The target is a ligand-binding domain protein of the AsnC/Lrp family of transcription regulators, from Bacillales. The binder is an antibody Fv.

Target sequence: MYNLQAMDESGTIEGYTVKINRAKAGYKLLAFVLVVIDRTEQIPAFRAFVSDCAEVLECHHLAGEYDYLLKVLVEDTGELEKFLSHTLKSVPGVIRSNTMISLSSLKEKWNR

Starting Fv: VH: DVQLVESGGGLVQPGGSRKLSCAASGFTVIWARVHWVRQAPEKGLEWVAYIKGAEDMKYYADTVKGRFTISRDNPKNTLFLQMTSLRSEDTAMYYCARDGKIFFSTNLFLDVWGAGTTVTVSS VL: DIQLTQSPASLAVSLGQRVTISCRASESLFLFNENMLQWYQQKPGQPPKLLIYAASKLASGVPARFSGSGSGTDFSLNIHPVEEDDIAMYFCQQDFSRPPTFGGGTKLEIK

Predicted starting complex, target first:
């Protein structure tokens, strides 16, 4: 049982919490996105996507209910929204995703 | 394997227009962040524009905003820079460049560059 | 915009000597436990080539005689020992915030 184990059914539900730190208005956003790929034959296309996609810094293959964890960096909340709603959805085989946004308190490195 | 090839440079009169092309191979432009960077004769590098994401997120340097338009033809895996209202200070070598990334780093860097194409705006 | 000031603008050294090139940023480039600063080499008639990323990490295929150091606003590129192949322009670059910007460049010559 992994981080986001409360999957009920339908496979479409995504959960996330967004909080914009006003002191960091000019800072990039770091997000972690869990992804499920529908079928094994779609994995090569997904791997090509993560290799070429500038927003995707890391991709980790998981065991459990989700197949991959993506580390995603974007310039602002608008870019994050476009990544989730358009870029990721355009990748064949991505049938479910769940997003966690880092508010960078671990990465604050003393208020910058 | 990964390659960028610019074309479309040349001589143009002030106030004129020119469209540059950047043909990409070895990667898919729709997913990448791809830039135009220029270098005036005997000067430093100046970032001009980039485009990224499936929704064509486009950003421009203030020096070219309103005059230059970056675009892609995704089926042809090709990037463009449409330049209008050209001025003498736009004379430069124009490079196309793609970001690279490395596991366990949050840095993006320009890892693949084309050889460039020269635009000369002469009076 | 973040300004990057390089020094010196040019220098000439003998083969085998040490070169240190400075890059100073107008604000800190430190984010996510890294510095968002790169160094590029541009040989005459060629496009730039990545040497160093994240201030201190060597790009693939770059000789170990190149090294980077610094953090926050002050950074250095070091070349030791200098070889004839190192005749080039050197640029620092930041991608901490949009727009990405470059330093003014440093010309290295062998005397």

The site spans helices, strands and loops. It mixes nonpolar residues (F49, L57, L73, F83) with charged ones (K28, E55, E75, E79, K82). Target residues have no prefix, while H: and L: mark the binder's heavy and light chains, each numbered sequentially. Nothing here comes from an assay: the structures are predicted, and each outcome is computed from the modelled interface.

## Step 1: H:31

The edit is W to Y at position H:31, in CDR-H1. The tryptophan lies against F49, D52, C53, T87 and V91, and forms a backbone hydrogen bond with A54.

Computed binding stays about level, so the starting design remains the running best. Tyrosine keeps the backbone bond and the contacts with F49, D52 and C53, but no longer reaches T87 or V91. A smaller aromatic ring apparently covers enough of this patch.

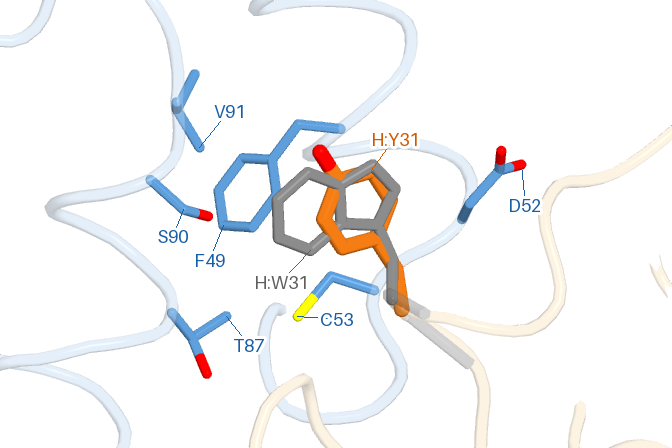
W to Y at H:31 near F49, D52, C53, T87 and V91, with the old side chain gray, the new one orange and target residues blue. Here and below, any dashes link polar atoms that lie close in one sampled model; the text counts only contacts that most of the models share.

## Step 2: H:104

In CDR-H3, the edit is F to G at position H:104. The phenylalanine hydrogen-bonds to E58 through its backbone.

The predicted effect is positive, and this design becomes the running best. Glycine keeps that bond, and L:M36 comes into contact with K28. The ring had no steady contact of its own, so removing it may let the loop settle more comfortably, though the contacts alone don't establish that.

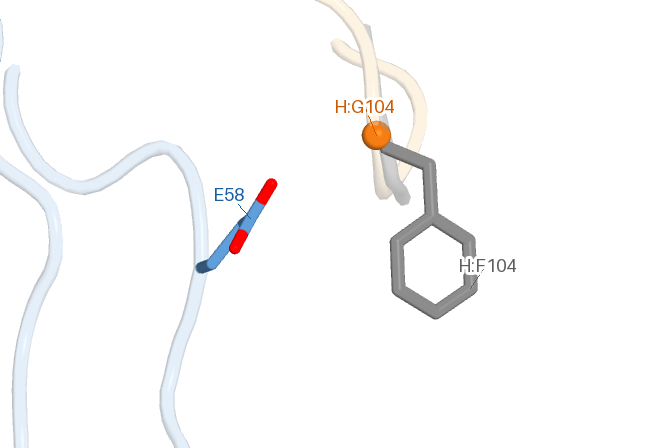
F to G at H:104, beside E58.

## Step 3: H:55

This step changes E to T at position H:55, in CDR-H2. The glutamate rests against K82 and H86 and hydrogen-bonds to H86.

Computed binding hardly moves, and the edit is not kept. Threonine hydrogen-bonds to E79 and touches K82 and F83. Nearby, H:K52 takes over from H:R33 in a salt bridge with E75, and H:Y59 loses its bond to E79. This looks like an even trade between polar networks.

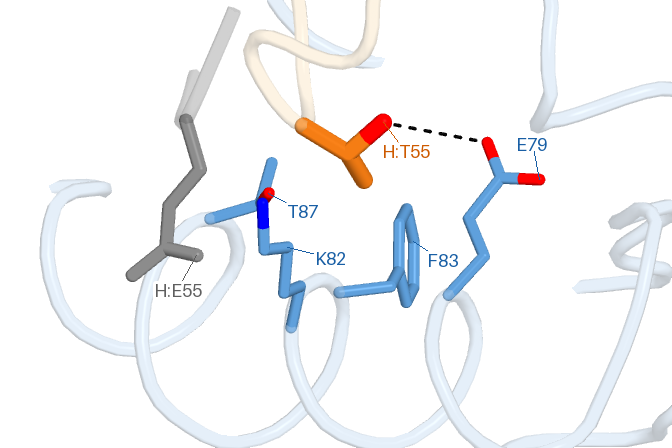
E to T at H:55 with E79, K82, F83 and T87, the old binder laid onto the new pose.

## Step 4: L:33

The edit is N to P at position L:33, in CDR-L1. The asparagine only grazes S105, E108 and K109.

Computed binding goes down, so the running best stands. Proline makes no steady target contact, and its neighbor L:F32 loses its hold on K28, L30 and L73. Proline restricts the backbone and lacks an amide hydrogen, so it probably reshapes the loop that presents that ring.

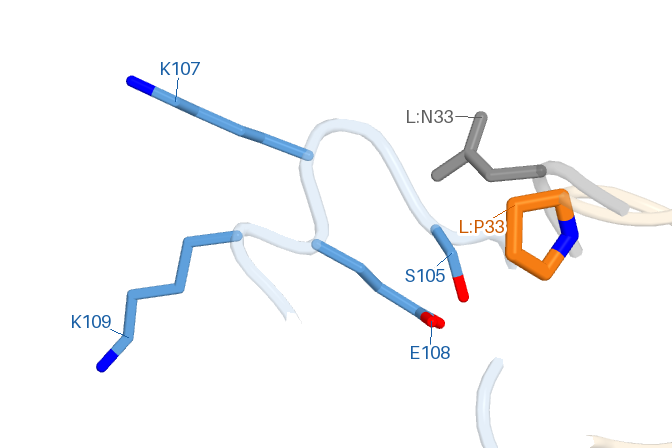
N to P at L:33, near S105, K107, E108 and K109.

## Step 5: L:36

Also in CDR-L1, M changes to K at position L:36. The methionine sits against K28.

The predicted effect is strongly negative, and the edit is dropped. The new lysine finds no lasting partner on the target, and H:E55 loses contact with K82. Methionine can lie along a lysine's hydrocarbon stem without a charge penalty, whereas another lysine is likely to be repelled.

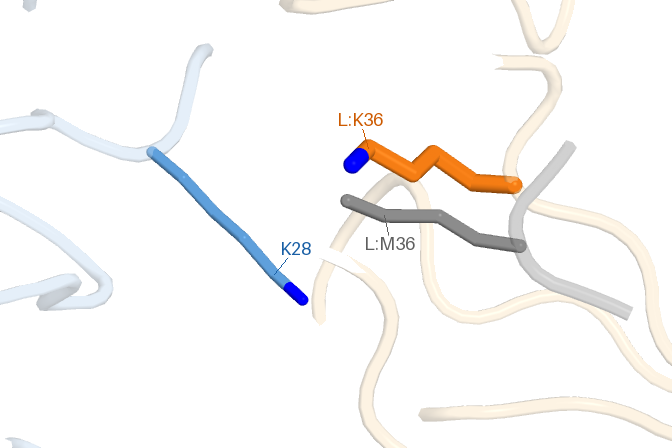
M to K at L:36, with K28.

## Step 6: H:108

The edit is L to H at position H:108, in CDR-H3. The leucine has only faint contact with A54 and L57.

Computed binding goes down, and leucine stays. Histidine brushes Y27 and E75 instead. L:L31 gains contact with R22, but H:W31 parts from T87, H:K52 from E55 and L:M36 from K28. Such scattered changes suggest that the rigid, more polar ring shifts how the Fv sits.

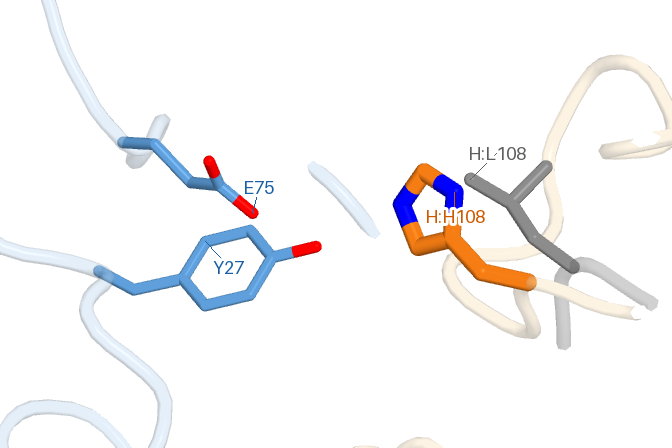
L to H at H:108 with Y27 and E75, the old binder laid onto the new pose.

## Step 7: H:53

In CDR-H2, the edit is G to F at position H:53. The glycine comes just within reach of E55 and T87.

Computed binding goes up, giving a new running best. The ring nestles among C53, E55, V74, K82, F83 and T87, and its backbone hydrogen-bonds to T87. H:D56 also gains a salt bridge with K82. Filling this partly nonpolar hollow likely outweighs the losses, which include the H:W31 backbone bond to A54 and the H:R33 salt bridge with E75.

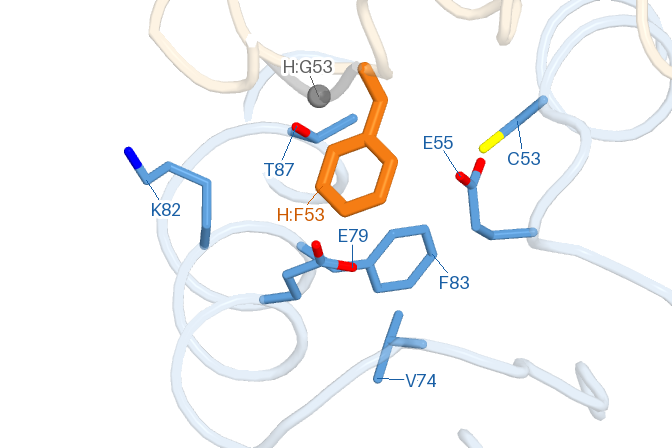
G to F at H:53, among C53, E55, V74, E79, K82, F83 and T87.

## Step 8: H:56

The edit is D to S at position H:56, in CDR-H2, where the aspartate forms a salt bridge with K82.

The predicted effect is neutral, leaving the running best as it is. Serine hydrogen-bonds to K82, and H:K52 switches a salt bridge from E55 to E75. A negative charge does not seem necessary at H:56.

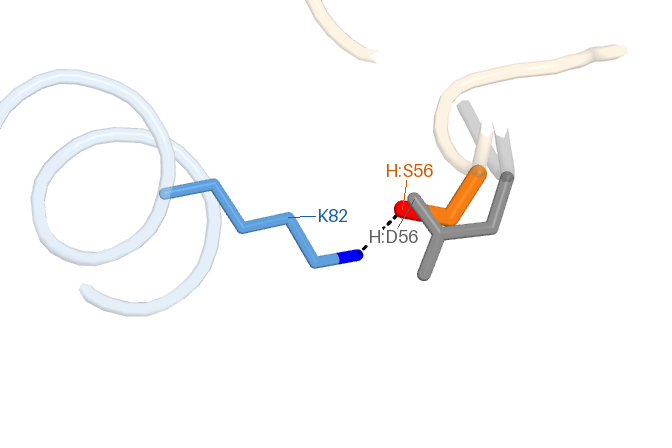
D to S at H:56, beside K82.

## Step 9: L:32

This step changes F to W at position L:32, in CDR-L1. The phenylalanine lies across K28, L30 and L73.

Computed binding is essentially unchanged, and the edit is set aside. Tryptophan keeps L30, hydrogen-bonds to the K28 backbone and reaches S102, L103 and S104, but gives up L73. The larger ring seems to exchange one patch of surface for another of similar value.

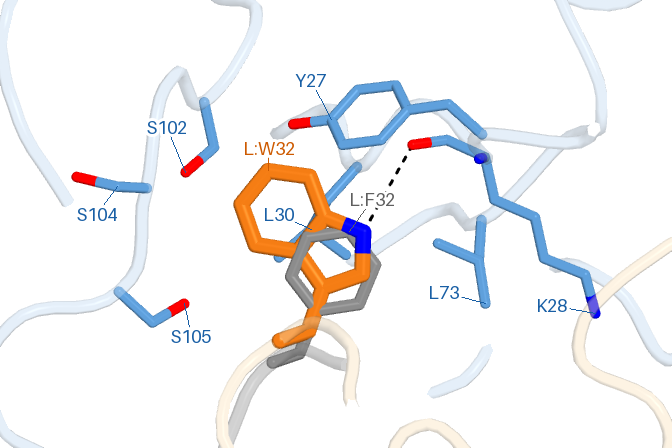
F to W at L:32, with K28, L30, L73, S102 and S104 among the residues drawn.

## Step 10: H:56

Here the edit is D to N at position H:56, replacing the aspartate paired with K82 by its uncharged amide.

The predicted effect is again neutral, so aspartate remains. Asparagine has no steady target contact. The backbone bond to T87 passes from H:F53 to H:A54, and H:R33 regains its salt bridge with E75. Together with the serine result, this suggests that the K82 pairing is dispensable, perhaps because neighbors can compensate.

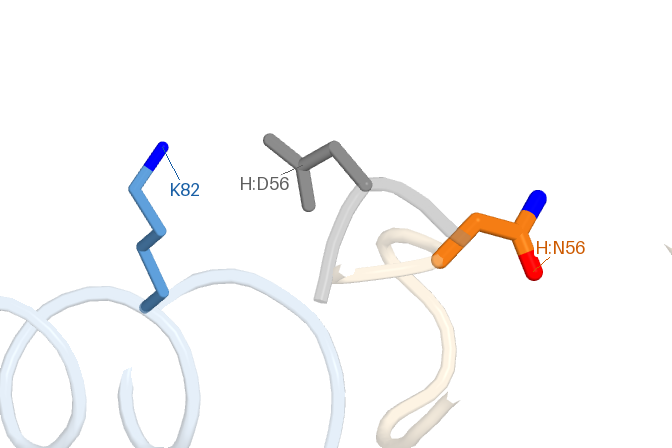
D to N at H:56, with K82.

## Step 11: H:108

The edit is L to F at position H:108. In the running best, this leucine rests against A54.

The predicted effect is negative, and the edit is discarded. Yet phenylalanine touches A54, E55, L57 and L73, and H:R33 gains a salt bridge with E55, so the contacts don't explain the drop. Since histidine also fares worse, a rigid ring may fit this space less well than leucine does.

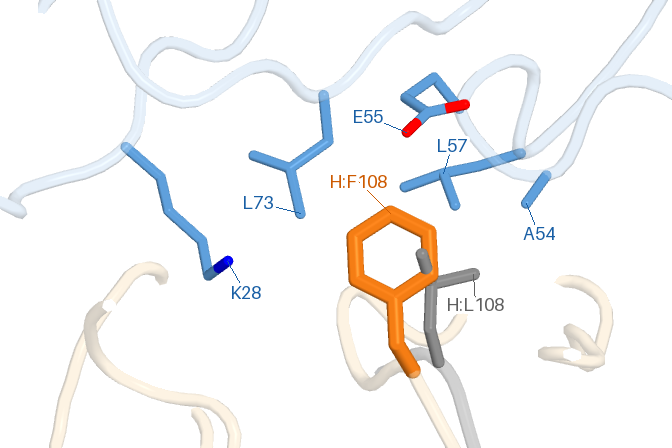
L to F at H:108, near K28, A54, E55, L57 and L73.

## Step 12: L:32

This step changes F to Y at position L:32, adding a hydroxyl to the ring that touches K28, L30 and L73.

Computed binding holds steady, and the running best is unchanged. Tyrosine keeps L30 and L73 and hydrogen-bonds to the backbones of K28 and L30, while L:M36 loses K28. The new bonds may do little more than replace bonds to water. All the aromatics tried here touch L30 and fare alike.

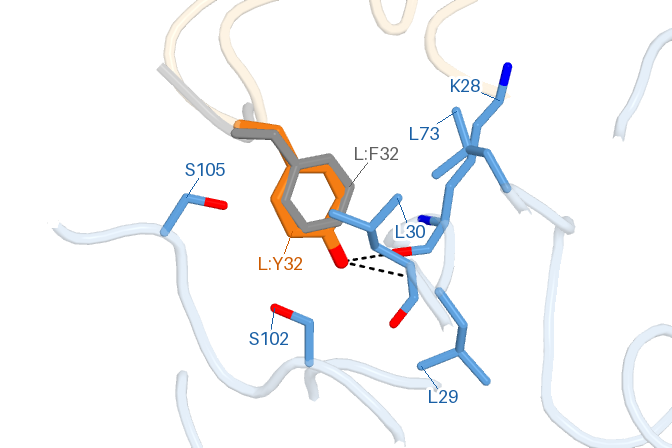
F to Y at L:32, with K28, L29, L30, L73, S102 and S105.

## Step 13: H:57

In CDR-H2, the edit is M to W at position H:57. The methionine lies along E79 and K82.

Computed binding goes down, so methionine stays. Tryptophan keeps those contacts and adds G78, and L:R98 gains a salt bridge with D76. However, H:F53 loses C53 and V74, and H:K52 no longer lies against E79. The bulky ring probably props the loop away from the hollow that H:F53 fills.

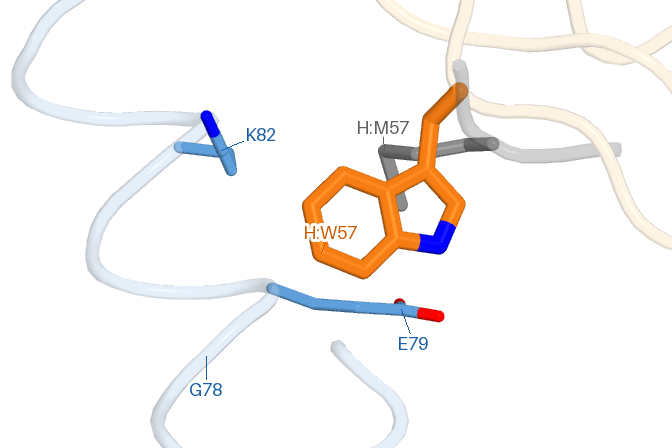
M to W at H:57, beside G78, E79 and K82.

## Step 14: H:99

The edit is D to L at position H:99, in CDR-H3. The aspartate only skims A54.

The predicted effect is positive, and this becomes the running best. Leucine settles against A54, H:R33 replaces H:K52 in the salt bridge with E55, and H:W31 hydrogen-bonds to S90, although H:W31 and H:F53 both lose C53. A nonpolar side chain suits the alanine's methyl group, and removing a negative charge near E55 may also help H:R33 pair with it.

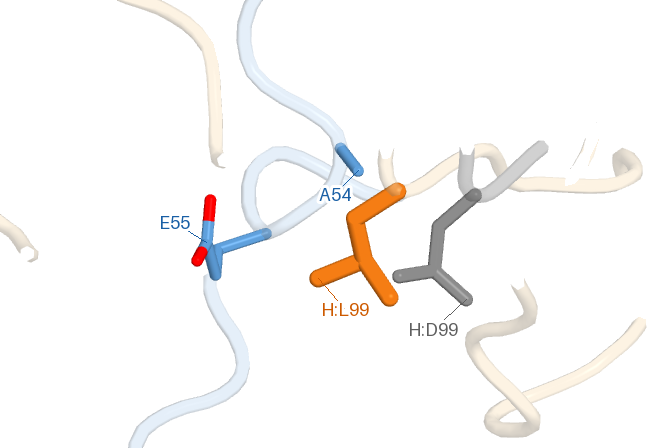
D to L at H:99, with A54 and E55.

## Step 15: H:53

This step changes F to R at position H:53. The phenylalanine touches E55, V74, E79, K82, F83 and T87, with a backbone bond to T87.

Computed binding goes down sharply, and the edit is not carried forward. Arginine hydrogen-bonds to T87 and S90 but leaves the rest of the hollow, and H:W31 loses its bond to S90. Despite the nearby glutamates, this position seems to need nonpolar bulk against V74 and F83, which neither glycine nor arginine supplies.

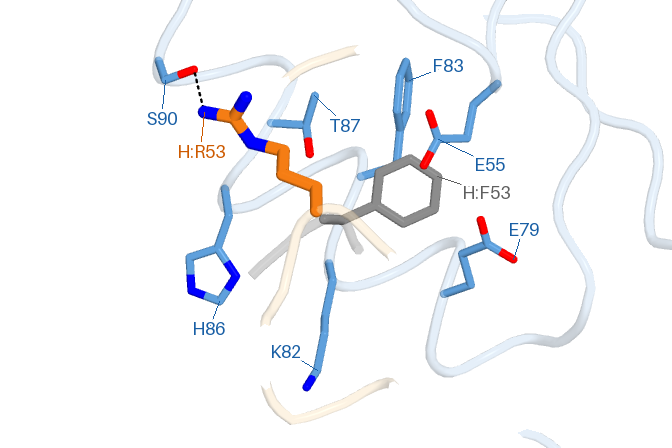
F to R at H:53, among E55, E79, K82, F83, H86, T87 and S90.

## The best design and what the target wants

The best design comes from step 14 and carries F to G at H:104, G to F at H:53 and D to L at H:99. Its computed binding is far above that of the start, and its interface is predicted with confidence.

Final Fv: VH: DVQLVESGGGLVQPGGSRKLSCAASGFTVIWARVHWVRQAPEKGLEWVAYIKFAEDMKYYADTVKGRFTISRDNPKNTLFLQMTSLRSEDTAMYYCARLGKIFGSTNLFLDVWGAGTTVTVSS VL: DIQLTQSPASLAVSLGQRVTISCRASESLFLFNENMLQWYQQKPGQPPKLLIYAASKLASGVPARFSGSGSGTDFSLNIHPVEEDDIAMYFCQQDFSRPPTFGGGTKLEIK

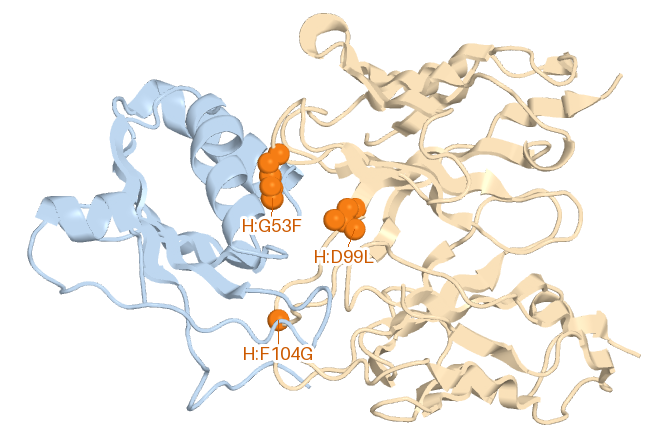
The whole final complex, with the target pale blue, the binder pale orange and side chains that differ from the start as orange spheres.

The predictions favor phenylalanine at H:53 in the hollow by V74 and F83, leucines at H:99 and H:108 against A54, and glycine over phenylalanine at H:104. Aromatics suit H:31 by F49 and L:32 by L30, with some freedom in which ring is used.

Around these, H:R33 pairs with E55, H:K52 and L:R98 pair with E79, and H:K101 bonds to the backbones of V50, C53 and V56, though none of these is edited directly. H:55 and H:56 tolerate the neutral polar replacements tried.

The predictions argue against positive charge at H:53 or L:36, proline at L:33, rings at H:108 and tryptophan at H:57. Added bulk is favored where it fills empty space, but extra contacts alone do not guarantee higher computed binding.